# Mutating an antibody Fv against a bacterial DUF6883 domain-containing protein

Target sequence: MKLPRNREAIVPERKITEYLLSESHPVGKAKARYFRALGYSERNASQLKEDLTAIAVTYEVTEMIDTPFGRKYVVDGALATPGGIKARVRTVWIVEAGEDISRFVTAYPREEENRGVESD

Starting Fv: VH: QVQLVQSGAEVKKPGASVKVSCKGSGYTFTKYKIHWVRQAPGQRLEWIGEIIVKKGSTYYNQKFKGRVTLTVDISASTAYMELSSLRSEDTAVYYCARLHIGRELLGAFDVWGQGTLVTVSS VL: DVVMTQSPLSLPVTPGEPASISCRSSQSLLYWDGNNILNWYLQKPGQSPQLLIYGGSNRFSGVPDRFSGSGSGTDFTLKISRVEAEDVGVYYCMQAVEYPLTFGQGTKVEIK

The prefixes H: and L: mark the antibody's heavy and light chains, and unprefixed residues belong to the target. Numbering runs sequentially along each chain rather than by an antibody scheme. Every structure and binding effect described here comes from computation, not experiment.

The site includes a target strand and loop running from Asp66 to Phe69. H:Lys33, H:Tyr59, L:Tyr99 and L:Leu101 meet Asp66 to Pro68, while H:Arg103, L:Tyr31 and L:Ile37 surround Phe69. H:Arg103 also forms a salt bridge with Glu96, H:Ile101 rests on Ala97 and Gly98, L:Trp32 lies against Lys15 and Val105, and L:Leu30 meets Val27.

Each mutant is built on and compared with the incumbent, the best design so far. Mutations carry forward only when their mutant becomes the incumbent.

## L:Y99M

Problem: What is the net effect on binding when the starting design acquires L:Y99M?

Solution: A net loss is predicted. In CDR-L3, L:Tyr99 lies across Asp66, Thr67 and Pro68 and hydrogen-bonds to the Thr67 backbone. Methionine has neither the flat ring nor the hydroxyl, which may explain the loss, but the mutant cannot be placed reliably on the target.

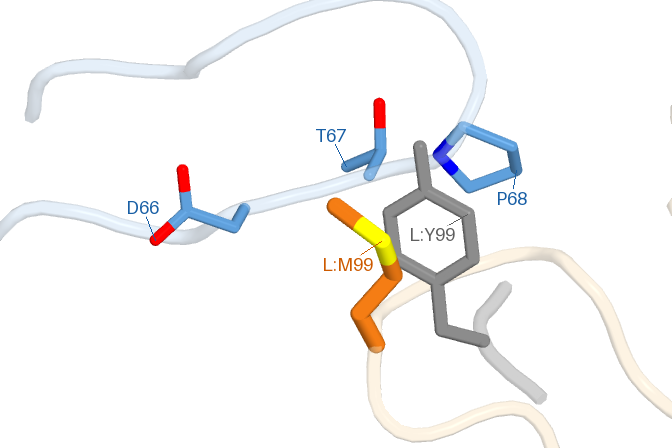
L:Y99M beside Asp66, Thr67 and Pro68, with the old side chain gray, the new one orange and target residues blue. Here and below, any dashes link polar atoms that lie close in one sampled model; the text goes by what most predictions agree on, which may be fewer bonds.

## H:K33V

Problem: If H:K33V were adopted, would it be worth keeping?

Solution: No, predicted binding declines. H:Lys33 in CDR-H1 donates a hydrogen bond to the Pro68 backbone, whereas the short, nonpolar valine makes no lasting contact. New packing between L:Trp32 and Ile94 apparently fails to compensate.

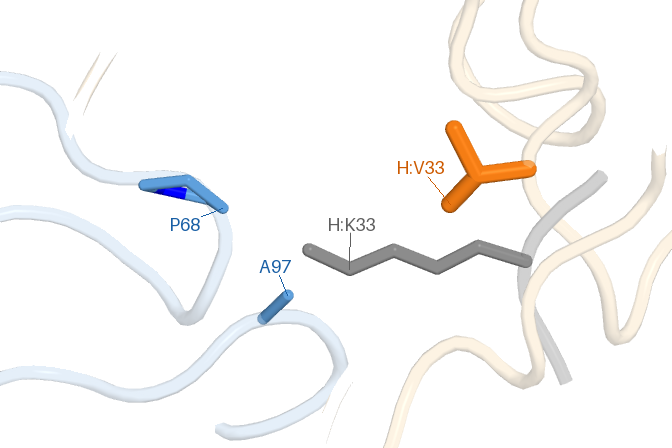
H:K33V with target Pro68 and Ala97.

## L:W32Y

Problem: Is L:W32Y positive, negative or null for affinity?

Solution: Positive, by prediction, and this mutant becomes the incumbent. The binder shifts, and this CDR-L1 residue keeps Val105 while trading Lys15 for Ile94 and Glu96. It also hydrogen-bonds to Glu96, suggesting that a ring with a polar tip suits this mixed nonpolar and acidic patch. Elsewhere, H:Arg103 gains packing against Glu96, and H:Ile101 leaves Gly98.

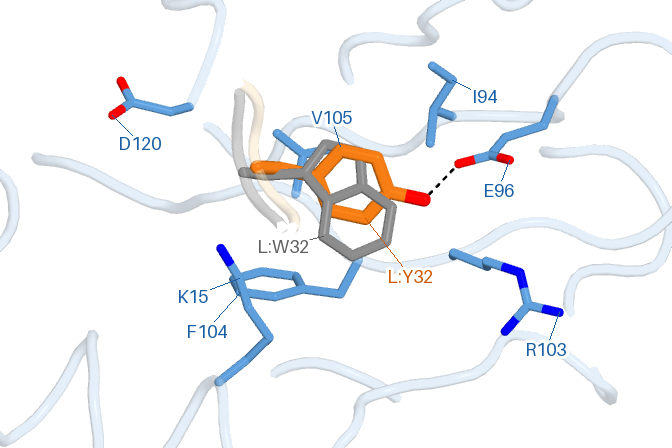
L:W32Y among Lys15, Ile94, Glu96 and Val105, with the old binder laid onto the new pose.

## H:K55R/L:Y31D

Problem: H:K55R/L:Y31D: keep or toss?

Solution: Keep; modelled binding improves, making this the incumbent. In CDR-H2, H:Arg55 grazes Gly98 and Glu99, where lysine had no stable contact. In CDR-L1, L:Asp31 gives up the tyrosine's packing on Phe69 and just reaches Asp120.

H:Ile101 regains Gly98 and L:Tyr32 adds a backbone hydrogen bond to Lys15. However, H:Arg103 loses its packing and salt bridge with Glu96, which now sits near the similarly charged L:Asp33. These mixed changes do not clearly explain the gain, and neither mutation can be credited alone.

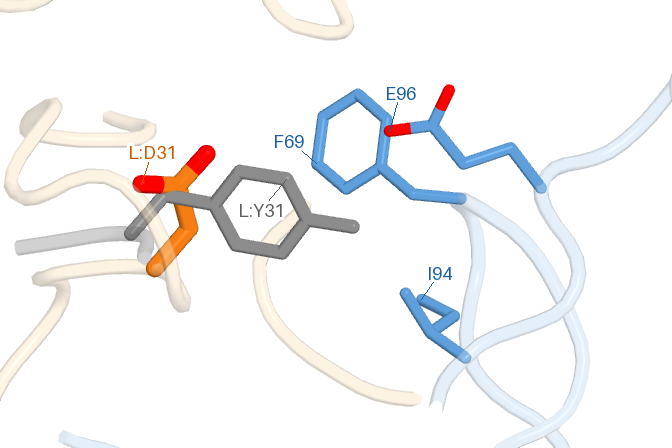
L:Y31D with target Phe69, Ile94 and Glu96.

## H:R55Y/L:L30T/L:Y32R

Problem: Does H:R55Y/L:L30T/L:Y32R hurt binding?

Solution: Yes, it is predicted to hurt. L:Arg32 abandons Lys15, Ile94, Glu96 and Val105 for packing and a backbone hydrogen bond with Asp120. H:Tyr55 only brushes Gly98, and L:Thr30 loses the leucine's faint contact with Ser119. Removing L:Tyr32 is a plausible cause, though the other mutations may contribute.

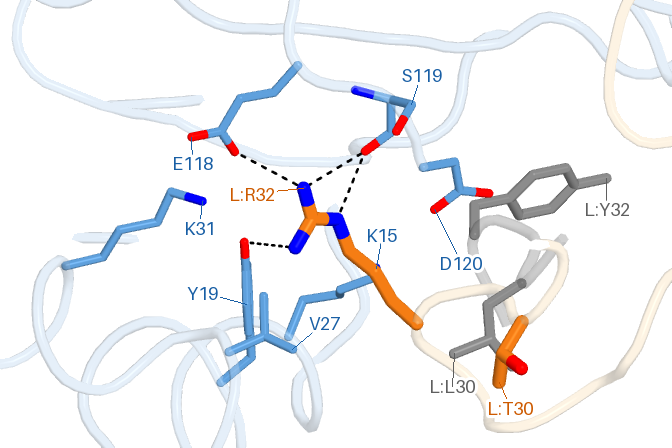
L:Y32R/L:L30T with Lys15, Val27, Ser119 and Asp120, the old binder laid onto the new pose.

## H:R55G/H:R103T/L:Y99H

Problem: What is the net effect of altering the incumbent with H:R55G/H:R103T/L:Y99H?

Solution: A large loss in predicted binding. The mutations replace H:Arg103 of CDR-H3 on Phe69, L:Tyr99 along Asp66 to Pro68, and the peripheral H:Arg55. All three replacements are smaller, so lost packing is a reasonable guess, but no dependable pose shows what happens.

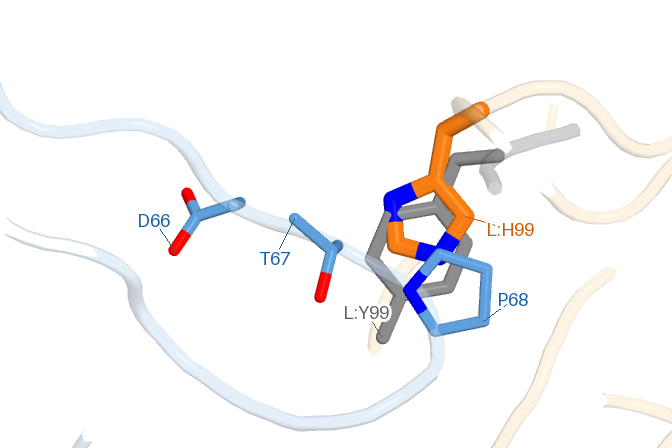
L:Y99H with target Asp66, Thr67 and Pro68.

## H:K33I

Problem: Would H:K33I be worth keeping for binding purposes?

Solution: No, computed binding declines. Like valine, isoleucine loses the hydrogen bond to the Pro68 backbone and finds no steady substitute. Both single mutations suggest that lysine's reach and amino group matter here.

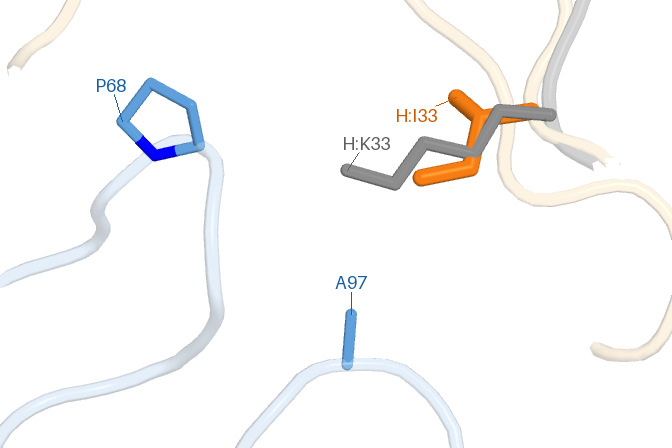
H:K33I with target Pro68 and Ala97.

## L:Y99K/L:L101W

Problem: How does L:Y99K/L:L101W rate for affinity: positive, negative or null?

Solution: Null, most likely; the prediction barely moves and the incumbent stays. The binder nevertheless sits differently. L:Lys99 forms a salt bridge with Glu99 instead of covering Asp66 to Pro68, and L:Trp101 loses the leucine's contact with Pro68. Similar outcomes can thus conceal different interfaces.

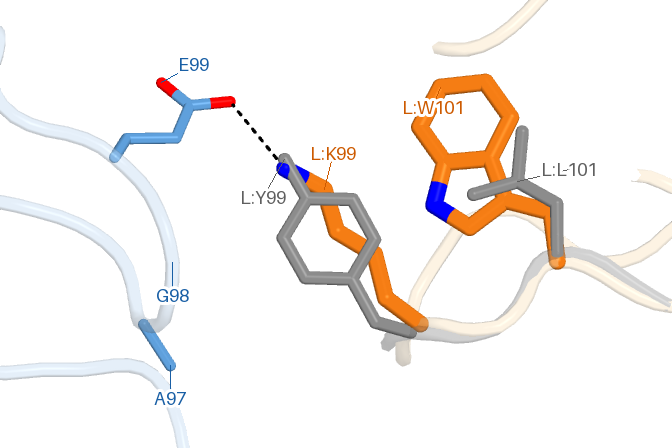
L:Y99K/L:L101W with Ala97, Gly98 and Glu99, the old binder laid onto the new pose.

## H:I101T/L:G34D/L:I37L

Problem: H:I101T/L:G34D/L:I37L: keep or toss, binding-wise?

Solution: Toss; predicted binding worsens. In CDR-H3, H:Thr101 loses the isoleucine's hold on Ala97 and Gly98. In CDR-L1, L:Leu37 preserves packing on Phe69, and L:Asp34 gains a salt bridge with Arg14 and a hydrogen bond to His25, where glycine had no steady partner. The backbone hydrogen bond of L:Tyr32 moves from Lys15 to Arg14. The new polar contacts may not repay the lost packing or glycine's flexibility.

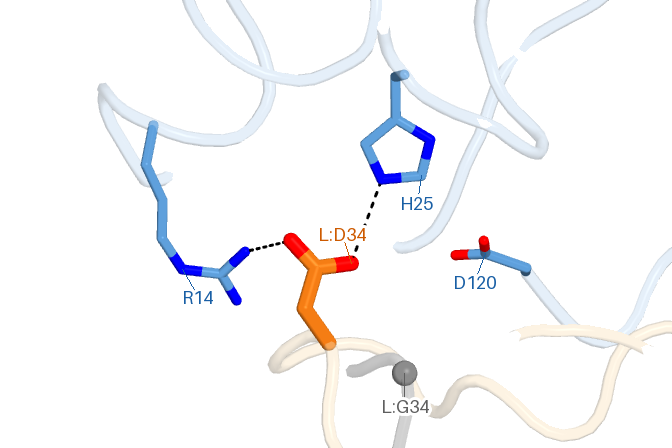
L:G34D with target Arg14, His25 and Asp120.

## L:D33E/L:N35D/L:E98V

Problem: Does L:D33E/L:N35D/L:E98V hurt binding?

Solution: No, it is predicted to help, and the mutant becomes the incumbent. Longer than aspartate by one carbon, L:Glu33 forms a salt bridge with the helix residue Arg14, although it remains near the negative Glu96. L:Tyr32 adds packing on Phe69. Position L:35 still has no stable contact, and L:98 still only grazes Pro68. The salt bridge is an attractive explanation, but this mutant does not isolate it.

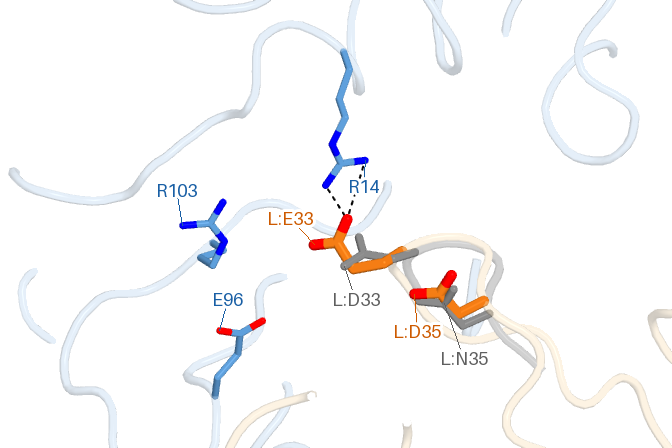
L:D33E/L:N35D with target Arg14, Glu96 and Arg103.

## H:G107K/L:Y32N

Problem: What is the net effect of H:G107K/L:Y32N on binding?

Solution: A large computed loss. Asparagine lacks the ring that L:Tyr32 sets against Phe69, Ile94, Glu96 and Val105, while lysine adds bulk and charge where H:Gly107 of CDR-H3 skims Phe69. Either could be disruptive, and the mutant's placement is too uncertain to tell.

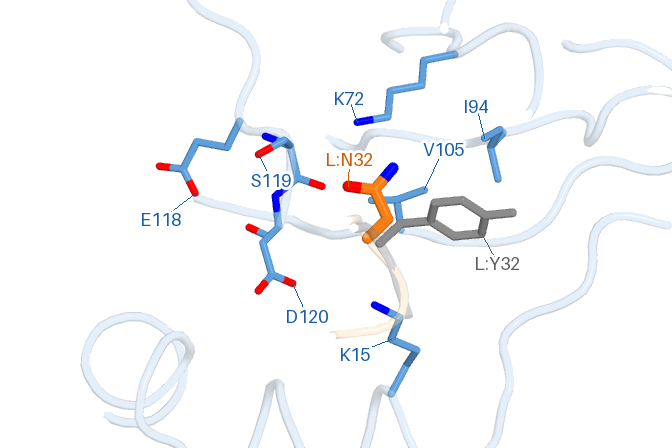
L:Y32N with Lys15, Ile94 and Val105, the mutant laid onto the earlier design's pose.

## H:I101L/L:Y32W/L:V98Q

Problem: If H:I101L/L:Y32W/L:V98Q were adopted, would it be worth keeping?

Solution: No, binding is expected to decline. L:Trp32 retains the tyrosine's packing partners but loses the hydrogen bond to Glu96. H:Leu101 holds Ala97 but not Gly98, and L:Gln98 remains at the fringe of Pro68. Either lost contact could matter, even though L:Glu33 no longer crowds Glu96.

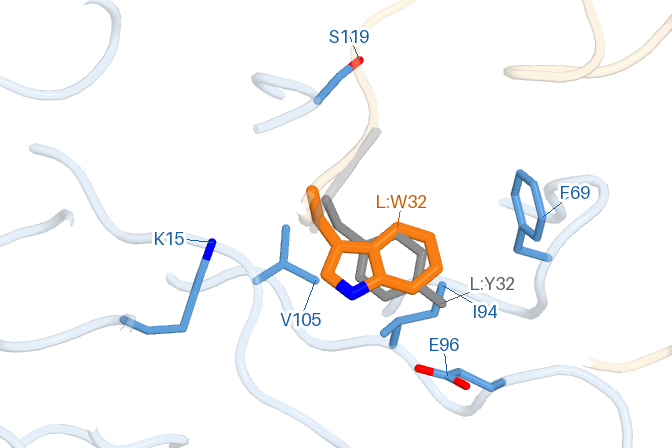
L:Y32W with target Lys15, Phe69, Ile94, Glu96 and Val105.

## L:V98L

Problem: Is L:V98L positive, negative or null for affinity?

Solution: Essentially null, as modelled, so the incumbent stays. Valine and leucine both only brush Pro68 from CDR-L3, which probably leaves the extra carbon little to do.

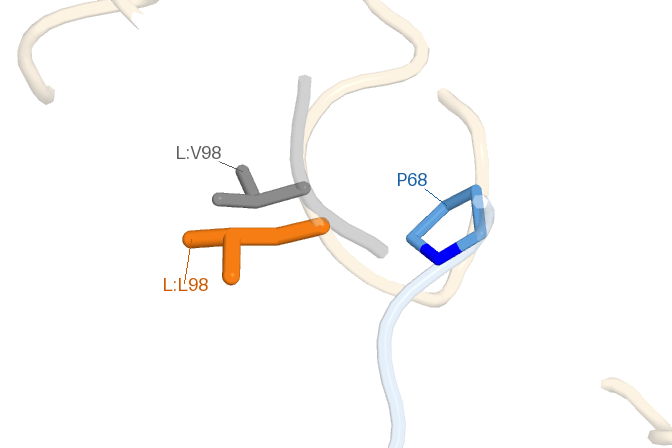
L:V98L with target Pro68.

## H:I101T/L:Y32R

Problem: H:I101T/L:Y32R: keep or toss?

Solution: Toss; predicted binding worsens sharply. L:Arg32 keeps only Val105 of the tyrosine's partners and brings its positive charge near Lys72. L:Glu33 also loses its salt bridge with Arg14. Because H:Thr101 still lies against Ala97 and Gly98 here, the contacts point toward the arginine, without proving it responsible.

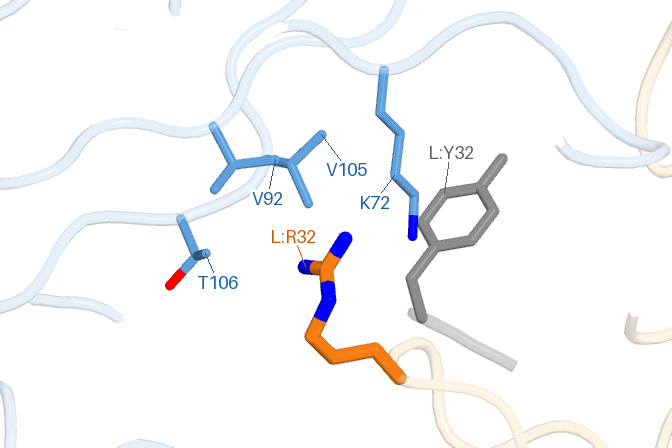
L:Y32R with Lys72, Val92, Val105 and Thr106, the old binder laid onto the new pose.

## L:Y32W

Problem: Does L:Y32W alone hurt binding?

Solution: Yes, it hurts predicted binding. Tryptophan keeps the backbone hydrogen bond to Lys15 and the packing on Phe69, Ile94, Glu96 and Val105. Only the hydrogen bond to Glu96 disappears, supporting the inference that tyrosine's hydroxyl gives it the edge.

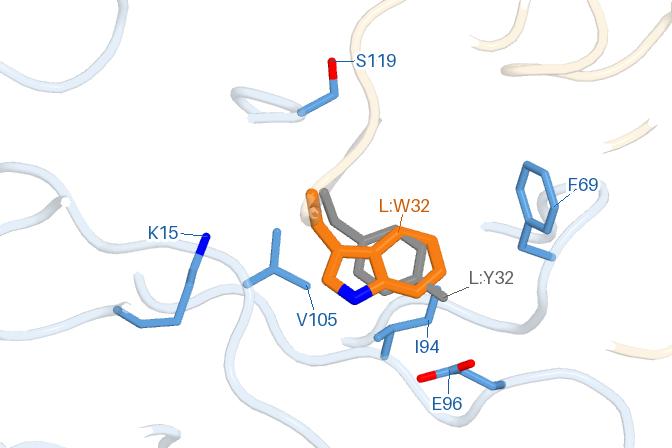
L:Y32W among target Lys15, Phe69, Ile94, Glu96 and Val105.

## H:R103E

Problem: What is the net effect on binding when the incumbent takes H:R103E?

Solution: A large loss is predicted. H:Arg103 rests against Phe69, and glutamate both shortens the side chain and reverses its charge. Lost packing and repulsion from this acidic site, particularly Glu96, are plausible causes, but no trustworthy pose confirms either.

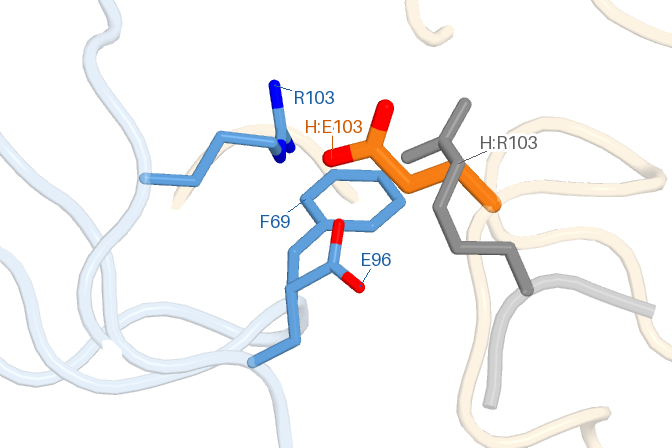
H:R103E with the target's Phe69, Glu96 and Arg103.

## L:I37M/L:Y99S

Problem: Would L:I37M/L:Y99S be worth keeping?

Solution: No, modelled binding falls steeply. Serine is probably too small to cover Asp66 to Pro68 as L:Tyr99 does, and methionine may fit Phe69 differently from L:Ile37. The mutant has no well-defined position on the target, and the two effects cannot be separated.

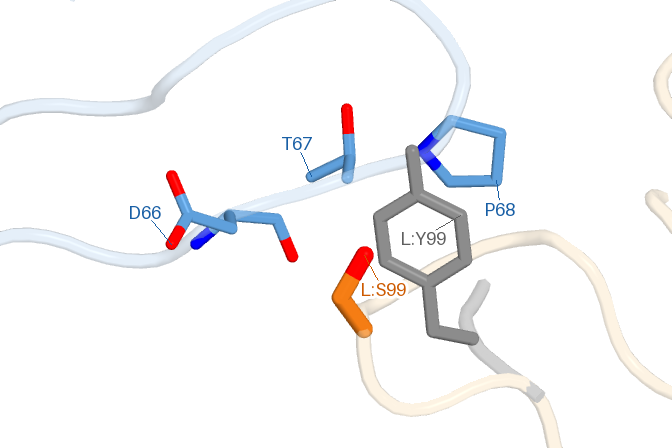
L:Y99S with target Asp66, Thr67 and Pro68.

## The final design

The best design is the incumbent produced by L:D33E/L:N35D/L:E98V, which also carries L:W32Y and H:K55R/L:Y31D. Its predicted binding is far better than the starting design's, and its interface is modelled with moderate confidence.

Final Fv: VH: QVQLVQSGAEVKKPGASVKVSCKGSGYTFTKYKIHWVRQAPGQRLEWIGEIIVKRGSTYYNQKFKGRVTLTVDISASTAYMELSSLRSEDTAVYYCARLHIGRELLGAFDVWGQGTLVTVSS VL: DVVMTQSPLSLPVTPGEPASISCRSSQSLLDYEGDNILNWYLQKPGQSPQLLIYGGSNRFSGVPDRFSGSGSGTDFTLKISRVEAEDVGVYYCMQAVVYPLTFGQGTKVEIK

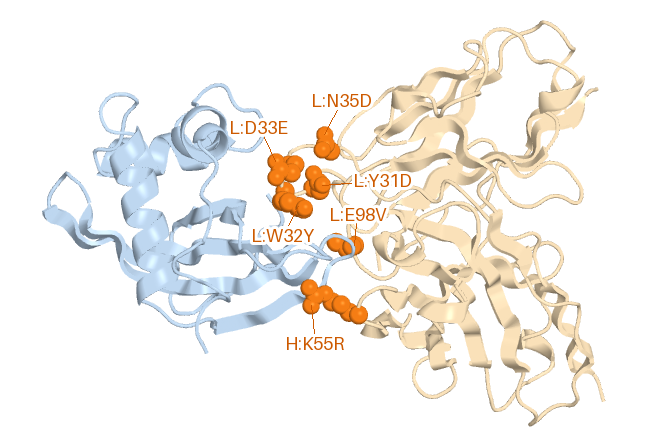
The whole final complex, with the target pale blue, the binder pale orange and side chains that differ from the start as orange spheres.

## What this target wants from a binder

The predictions favor tyrosine at L:32, with its ring against Phe69, Ile94 and Val105 and a hydrogen bond to Glu96. They favor a long hydrogen-bond donor, lysine, at H:33 for the Pro68 backbone, a broad tyrosine ring at L:99 along Asp66 to Pro68, and arginine over glutamate at H:103 beside Phe69. Single mutations support each of these preferences.

Less direct evidence favors nonpolar H:Ile101 on Ala97 and Gly98, acidic L:Glu33 opposite Arg14, and basic H:Arg55, which forms a salt bridge with Asp100 in the final model. H:Tyr59 on Asp66 and L:Ile37 on Phe69 complete the packing, while L:98 accepts valine or leucine about equally.

The predictions argue against branched nonpolar residues at H:33, negative charge at H:103, and replacing L:Tyr32, even with tryptophan. Replacing L:Tyr99 is also risky, since the only such mutant that holds level adopts a different pose. A new salt bridge does not guarantee better predicted binding when existing packing is lost along with it.